Q: What chemical problem does this site on the Burkholderiales phage tail assembly protein pose?

A: Its largely helical surface mixes aromatic and aliphatic side chains with charged ones, so a nanobody must cover greasy patches while accommodating the charges beside them. All structures and binding changes here come from computation, not measurement.

Q: The target sequence is: MAIKKGNAPKTIPAKLTIKGQGETNALNLTYRNLKSTEFKDFVESLQGKKDPFYPSVAVHIVAEWDTDYSLSIEGMQELEDERPGTLRAIIEGFHKSRQFALEKN

The starting nanobody, numbered sequentially rather than by an antibody scheme, is: QVQLVESGGGLVQSGDSLRLSCTASGRTSSLLTMGWYRQAPGKRRELVADIFLRFYKDYADSVKGRFTISRDNTKDTVYLQMNSLKPEDTAVYYCNAFDSDTGERYWGKGTQVTVSS

Here is the predicted structure of the unmutated complex.
């Protein structure tokens, strides 16, 4: 398929492997495929605000997932409270899922 | 593609301060996360401090209030100011960077910090 203006995928399905608390869990989700400038502008808009940083970024980039936590600030906070480190892994996965990586295929 | 060069380690006494520097070179425009890990003999490598997504500073509990991380984006350099050093801080300190475009993680060669009592 040829690359044309405006034809980038709007969403990207991903599967994360979360290791912690003696478990290995799969997390299946769909990321919103934000433009690089849109993501950067959003993150900068959070500077100095009272909003919780990691939950705010996670809600912004995750369109769907296979957990029963709500896709909201509260759901993200609950997930992180129960499984510390998960929100950062989700955010790092966002960057990995959007890149062209020969080894990922 | 990316190289990280640490400096500033050494041998100091308990209560002293040190400042570590790490400069990134190569394709650095997407290194939105940079910071420091450390590894003492017989222990696993652990996060000390980093600056996540250019702005959010994370610290290990054991260093809060004593260590300060900062970054000069114009020089692609991250600093770790280590105050009130304790023998427990003795470790090899590794610079780390995460490339948000490629998902790759880069490591420096490490710099030794030794704190005598």
């Amino acid at each position: 398929m040829a690359i044309k203006k405006g034809n980038a995928p709007k969403t990207i399905p991903a599967k994360l492997t979360i290791k912690g608390q003696g478990e290995t869990n799969a997390l299946n989700l769909t990321y919103r495929n934000l433009k690089s400038t849109e993501f950067k502008d959003f993150v900068e808009s959070l500077q100095g605000k009272k909003d919780p940083f990691y939950p705010s970024v996670a809600v912004h980039i995750v369109a769907e997932w296979d957990t029963d936590y709500s896709l909201s600030i509260e759901g993200m906070q609950e997930l992180e409270d129960e499984r510390p480190g998960t929100l950062r892994a989700i955010i790092e996965g966002f960057h990995k899922s959007r890149q062209f990586a020969l080894e990922k295929n | 593609q990316v190289q990280l060069v640490e400096s500033g380690g050494g041998l100091v006494q308990s209560g002293d301060s040190l400042r570590l520097s790490c400069t990134a070179s190569g394709r650095t425009s997407s290194l939105l996360t940079m910071g420091w890990y450390r590894q003492a003999p017989g222990k696993r490598r652990e996060l000390v401090a980093d600056i996540f997504l250019r702005f959010y500073k994370d610290y290990a509990d054991s260093v809060k209030g004593r260590f300060t991380i900062s970054r000069d984006n114009t020089k692609d350099t991250v600093y770790l100011q280590m105050n009130s050093l304790k023998p427990e801080d003795t470790a090899v300190y590794y610079c780390n960077a995460f490339d948000s475009d490629t998902g790759e993680r880069y490591w420096g060669k490490g710099t030794q910090v030794t704190v005598s009592s």

Replacements are always in the binder. What happens with phenylalanine 52 to leucine plus phenylalanine 55 to isoleucine, both in CDR2?

A: Phe52 rests against target Tyr54, Arg88, Ile91 and Glu92, and Phe55 against target Val43, Glu44 and Gln47. The variant ranks lower and has no reliable pose. Smaller aliphatic groups may cover less surface.

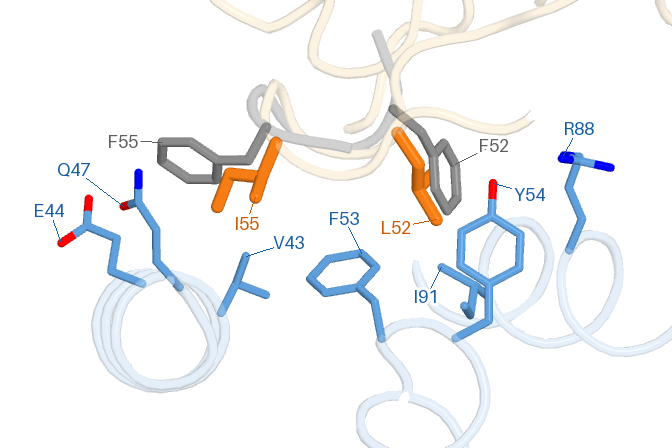
Phenylalanine 52 to leucine and phenylalanine 55 to isoleucine, with old side chains gray, new ones orange and target residues, including Val43 and Tyr54, blue. The close-ups each come from a single predicted structure, whose polar contacts are dashed; a bond that most other predictions lack is treated as absent in the text.

Q: What about glycine 103 to alanine, in CDR3?

A: Gly103 makes a backbone hydrogen bond to target Gln99. The replacement is predicted to improve binding, giving a new incumbent, the best design so far. Ala103 lies against target Lys96 and Gln99, and binder Arg54 gains a salt bridge to target Glu44. The methyl probably fills a small gap and may steady the loop.

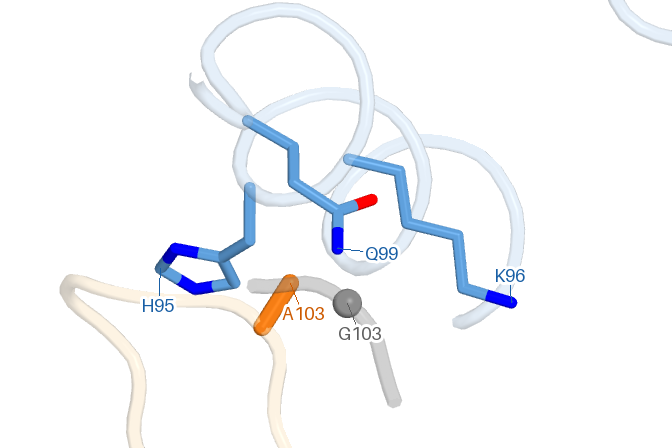
Glycine 103 to alanine, near target His95, Lys96 and Gln99.

Q: And phenylalanine 52 to tyrosine?

A: The original ring touches target Tyr54, Arg88, Ile91 and Glu92. This is computed to be unfavorable. No dependable pose emerges, but a hydroxyl may be costly to bury here.

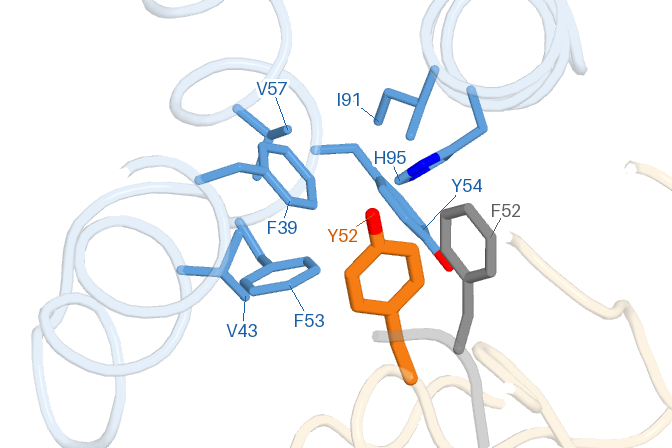
Phenylalanine 52 to tyrosine, among target Phe53, Tyr54 and Ile91.

Q: How does leucine 53 to phenylalanine fare with phenylalanine 98 to aspartate?

A: Leu53, in CDR2, nestles among target Phe39, Val43, Phe53 and Val57, while Phe98, in CDR3, meets target His95. The pair ranks far lower, and its placement is uncertain. Crowding at 53 or lost ring contact at 98 could be responsible.

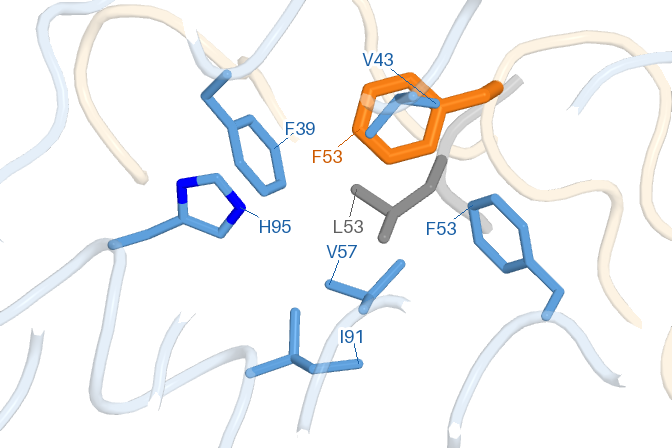
Leucine 53 to phenylalanine, beside target Phe39, Val43 and Phe53.

Q: Suppose leucine 53 to phenylalanine comes with phenylalanine 55 to aspartate?

A: Leu53 occupies that same hydrophobic patch, and Phe55 now touches only target Gln47. Together they are predicted to impair binding. The pose is unresolved, and the shared Phe53 cannot be blamed without appearing alone.

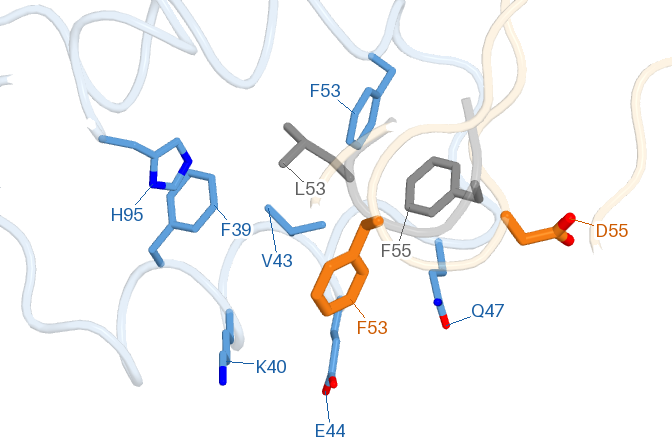
Leucine 53 to phenylalanine and phenylalanine 55 to aspartate, near target Phe39, Val43 and Gln47.

Q: What does aspartate 58 to proline do?

A: Asp58, in CDR2, hydrogen-bonds to target Tyr54 and pairs with target Arg88. The variant ranks lower, with no trustworthy pose. Proline can make neither interaction and may distort the backbone.

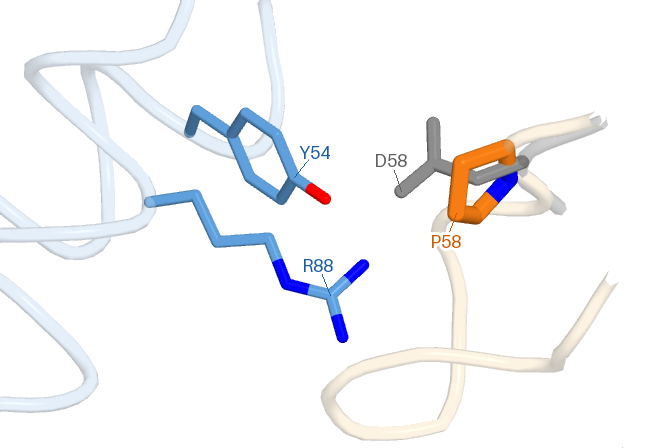
Aspartate 58 to proline, overlaid on the earlier pose by target Tyr54 and Arg88.

Q: Take leucine 32 to valine with phenylalanine 98 to glutamine.

A: Leu32, in CDR1, grazes target Phe39, and Phe98 leans on target His95. The combination is computed to be unfavorable and cannot be placed confidently. Losing the ring at 98 may matter, though valine could contribute too.

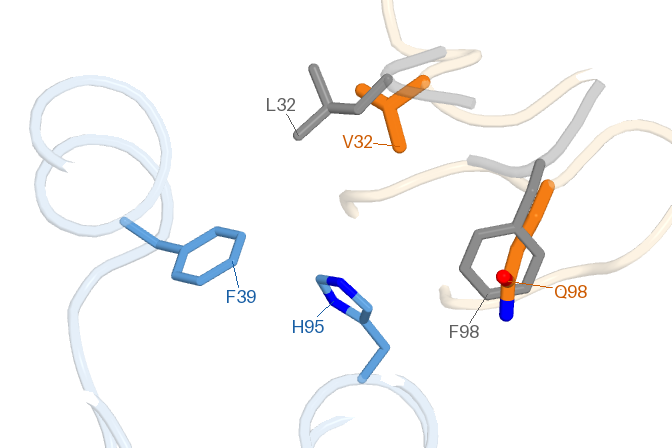
Leucine 32 to valine and phenylalanine 98 to glutamine, with target Phe39 and His95.

Q: How about phenylalanine 52 to arginine plus threonine 102 to leucine?

A: Phe52 contacts target Tyr54, Arg88, Ile91 and Glu92, whereas Thr102, in CDR3, only brushes target Gln99. These are predicted to impair binding severely. Without a firm pose, one guess is that a positive charge fits badly beside target Ile91 and Arg88.

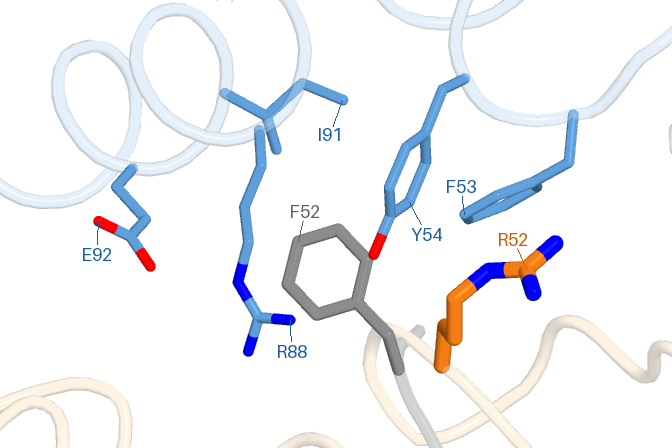
Phenylalanine 52 to arginine, facing target Tyr54, Arg88 and Ile91.

Q: What comes of aspartate 50 to glutamate with arginine 105 to histidine?

A: Asp50, in CDR2, forms a salt bridge with target Arg88. Arg105, in CDR3, has no persistent partner in the incumbent. The variant ranks higher, and both replacements carry forward.

Glu50 keeps the bridge and adds a hydrogen bond to target Tyr54, while His105 touches and hydrogen-bonds to target Glu92. Binder Phe52 trades target Arg88 and Glu92 for Val43 and Phe53. Binder Leu32 gains target His95, and binder Leu53 loses target Phe39. Glutamate's reach and histidine's new partner could each help.

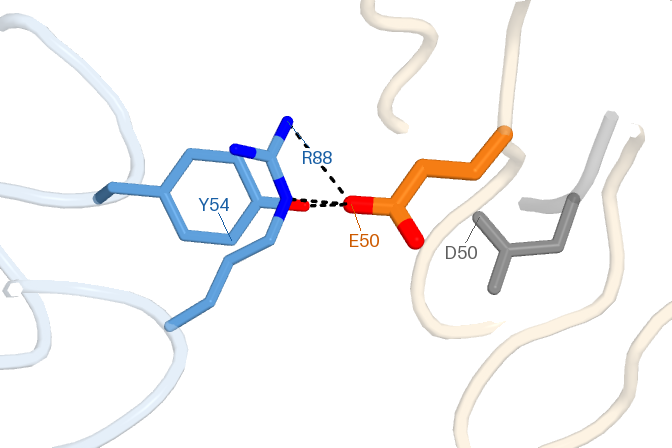
Aspartate 50 to glutamate, next to target Tyr54 and Arg88.

Q: And tyrosine 56 to asparagine with aspartate 58 to tryptophan?

A: Tyr56, in CDR2, covers target Phe53 and Tyr54. Asp58 touches target Tyr54 and bridges to Arg88. The pair is computed to be strongly favorable and becomes the incumbent.

Asn56 retains target Phe53, while Trp58 and the binder's framework Leu47 both press against target Arg88, with Trp58 also on target Tyr54. A broad indole suits aromatic and arginine surfaces, and the smaller asparagine may make room for it, but their contributions are not separated.

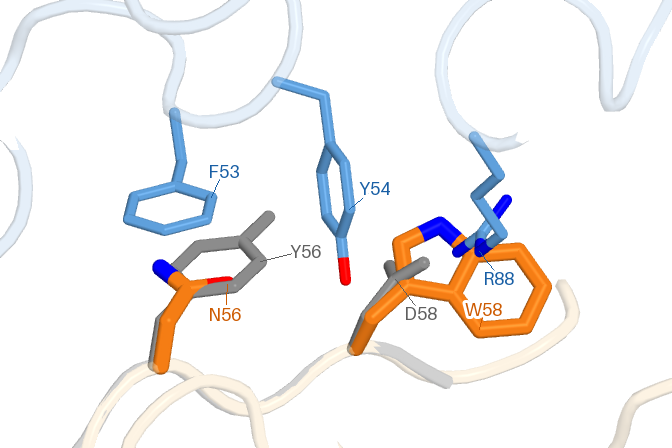
Tyrosine 56 to asparagine and aspartate 58 to tryptophan, against target Phe53, Tyr54 and Arg88.

Q: What is the effect of phenylalanine 55 to glutamate?

A: Phe55 now spans target Val43, Glu44, Gln47 and Phe53. The variant ranks far lower. Glu55 instead hydrogen-bonds to the backbone of target Gly48, and binder Phe52 loses target Ile91. Binder Leu53 and Asn56 gain target Gln47, and binder Arg54 bridges to target Glu44, yet these additions apparently cannot offset the ring's lost coverage.

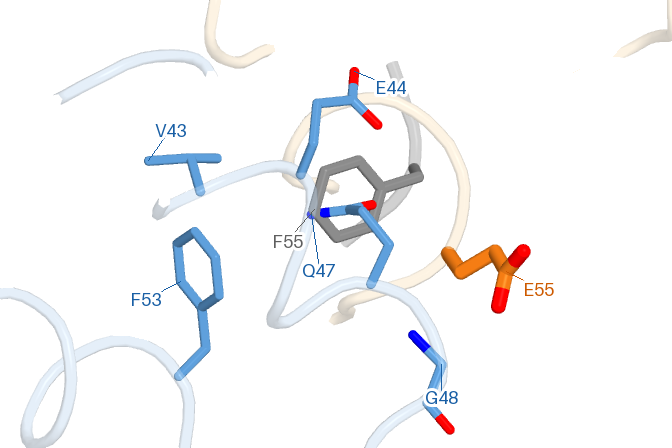
Phenylalanine 55 to glutamate, around target Val43, Glu44, Gln47 and Gly48.

Q: What about phenylalanine 55 to histidine?

A: The starting point is again the ring on target Val43, Glu44, Gln47 and Phe53. Histidine is predicted to impair binding greatly, and its pose is uncertain. Aromaticity alone seems insufficient when the ring is smaller and more polar.

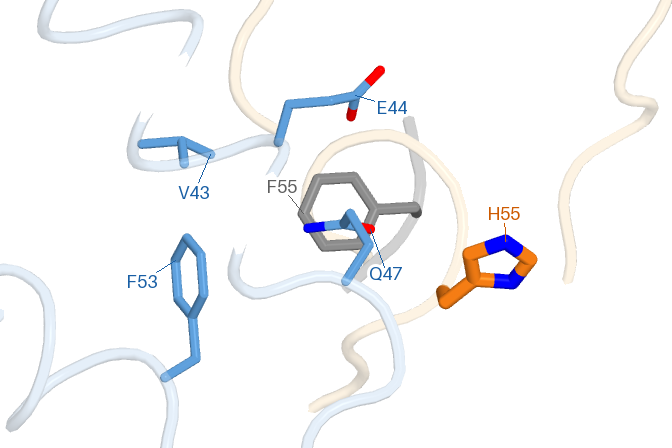
Phenylalanine 55 to histidine, near target Val43, Gln47 and Phe53.

Q: Consider asparagine 56 to tyrosine with alanine 103 to glycine.

A: Asn56 touches target Phe53, and Ala103 sits against target His95 and Lys96. Restoring both starting residues is computed to be highly unfavorable, with no settled pose. Tyrosine might crowd binder Trp58, or the missing methyl might loosen CDR3.

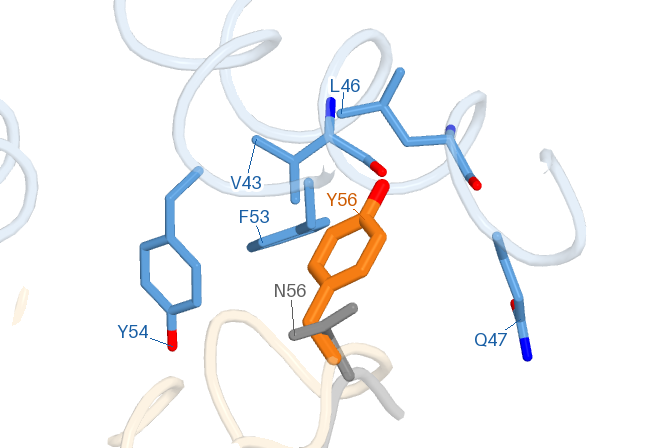
Asparagine 56 to tyrosine, overlaid on the earlier pose by target Phe53 and Tyr54.

Q: How does phenylalanine 52 to tyrosine fare in this incumbent?

A: Phe52 here meets target Val43, Phe53, Tyr54 and Ile91. The variant ranks lower. Tyr52 keeps all but Ile91. Binder Glu50 loses its packing against target Arg88, while binder Leu32 gains target Phe39. The hydroxyl probably displaces the ring without finding a polar partner.

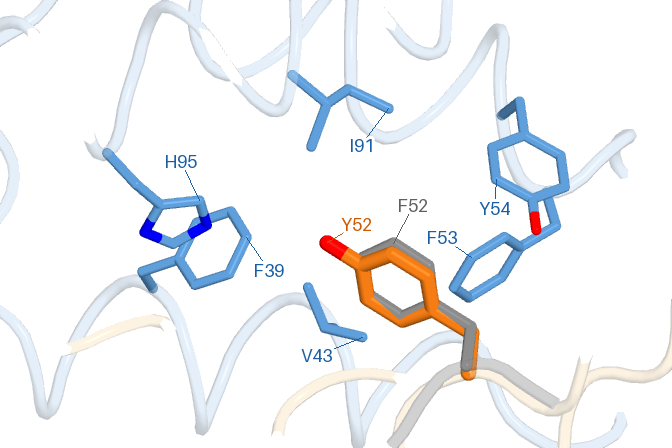
Phenylalanine 52 to tyrosine, with target Val43, Phe53, Tyr54 and Ile91.

Q: And leucine 32 to tyrosine plus tryptophan 58 to threonine?

A: Leu32 contacts target His95, and Trp58 lies on target Tyr54 and Arg88. A large impairment of binding is predicted, and no clear pose results. Threonine cannot match the indole's area, and tyrosine may be too bulky.

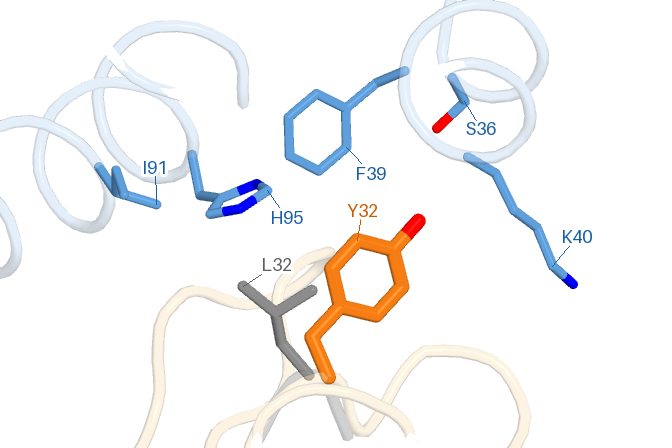
Leucine 32 to tyrosine, near target Phe39 and His95.

Q: What of glutamate 50 to arginine with tryptophan 58 to aspartate?

A: Both original residues engage target Tyr54 and Arg88, Glu50 through its hydrogen bond and salt bridge, Trp58 through its rings. The variant ranks much lower. Its pose is doubtful, but Arg50 would plausibly repel target Arg88 just as the indole's cover is removed.

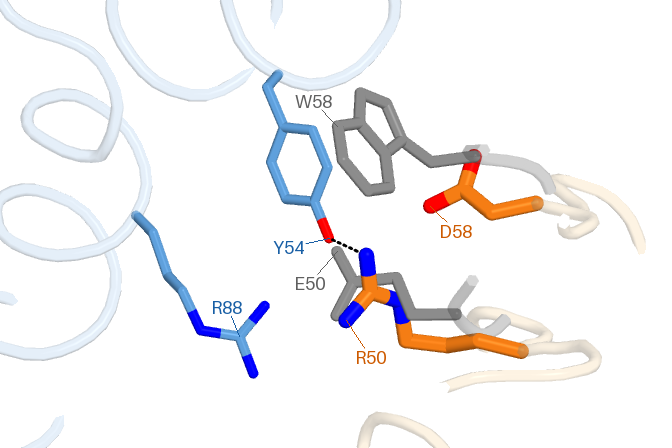
Glutamate 50 to arginine and tryptophan 58 to aspartate, beside target Tyr54 and Arg88.

Q: How about leucine 53 to glycine with alanine 103 to isoleucine?

A: Leu53 rests on target Val43, and Ala103 on target His95 and Lys96. This is computed to be very unfavorable, without a credible pose. Glycine gives up a hydrophobic contact, and isoleucine may overfill a narrow space.

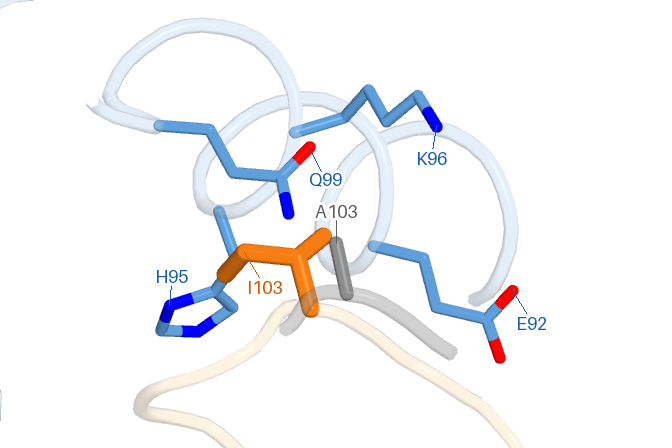
Alanine 103 to isoleucine, overlaid on the earlier pose by target His95, Lys96 and Gln99.

Q: And alanine 103 to glycine alone?

A: The methyl touches target His95 and Lys96. Removing it is predicted to impair binding sharply. Gly103 only skims target Lys96 and Gln99, suggesting that the methyl secures this loop. This loss could by itself explain the earlier pairing with binder Tyr56.

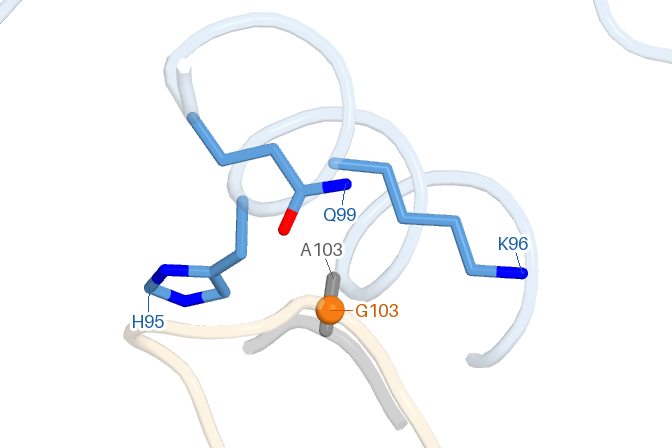
Alanine 103 to glycine, beside target His95, Lys96 and Gln99.

Q: Which design is best overall?

A: The incumbent carrying Glu50, Asn56, Trp58, Ala103 and His105 ranks far higher than the start, with a confidently predicted interface.

Its sequence is: QVQLVESGGGLVQSGDSLRLSCTASGRTSSLLTMGWYRQAPGKRRELVAEIFLRFNKWYADSVKGRFTISRDNTKDTVYLQMNSLKPEDTAVYYCNAFDSDTAEHYWGKGTQVTVSS

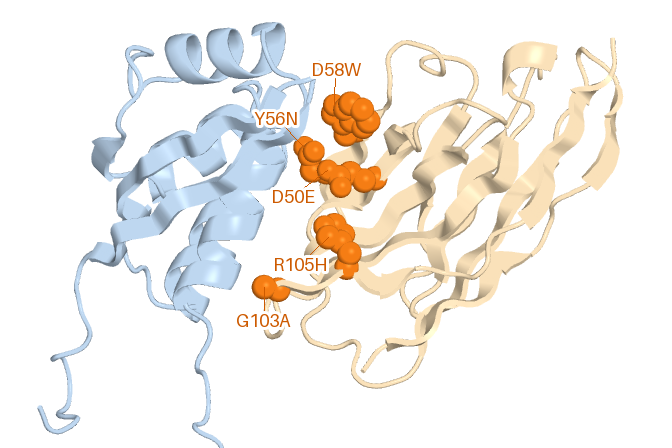
The final complex, with the target pale blue, the binder pale orange and side chains differing from the start as orange spheres.

Q: What does this target want from a binder?

A: The predictions favor phenylalanines at binder positions 52 and 55, covering target Val43 and Phe53, with Leu53 alongside. Around target Tyr54 and Arg88, they favor Glu50 for polar bonds and Trp58 for broad contact, accompanied by the smaller Asn56. In CDR3, they favor alanine at 103 against target His95 and Lys96, with Phe98 on target His95 and His105 bonding to target Glu92.

Single replacements argue against tyrosine at 52, glutamate or histidine at 55, proline at 58 and glycine at 103. Paired ones, less conclusively, warn against positive charge at 50 or 52, polar residues at 98, resizing 32 or 53, and bulk at 103.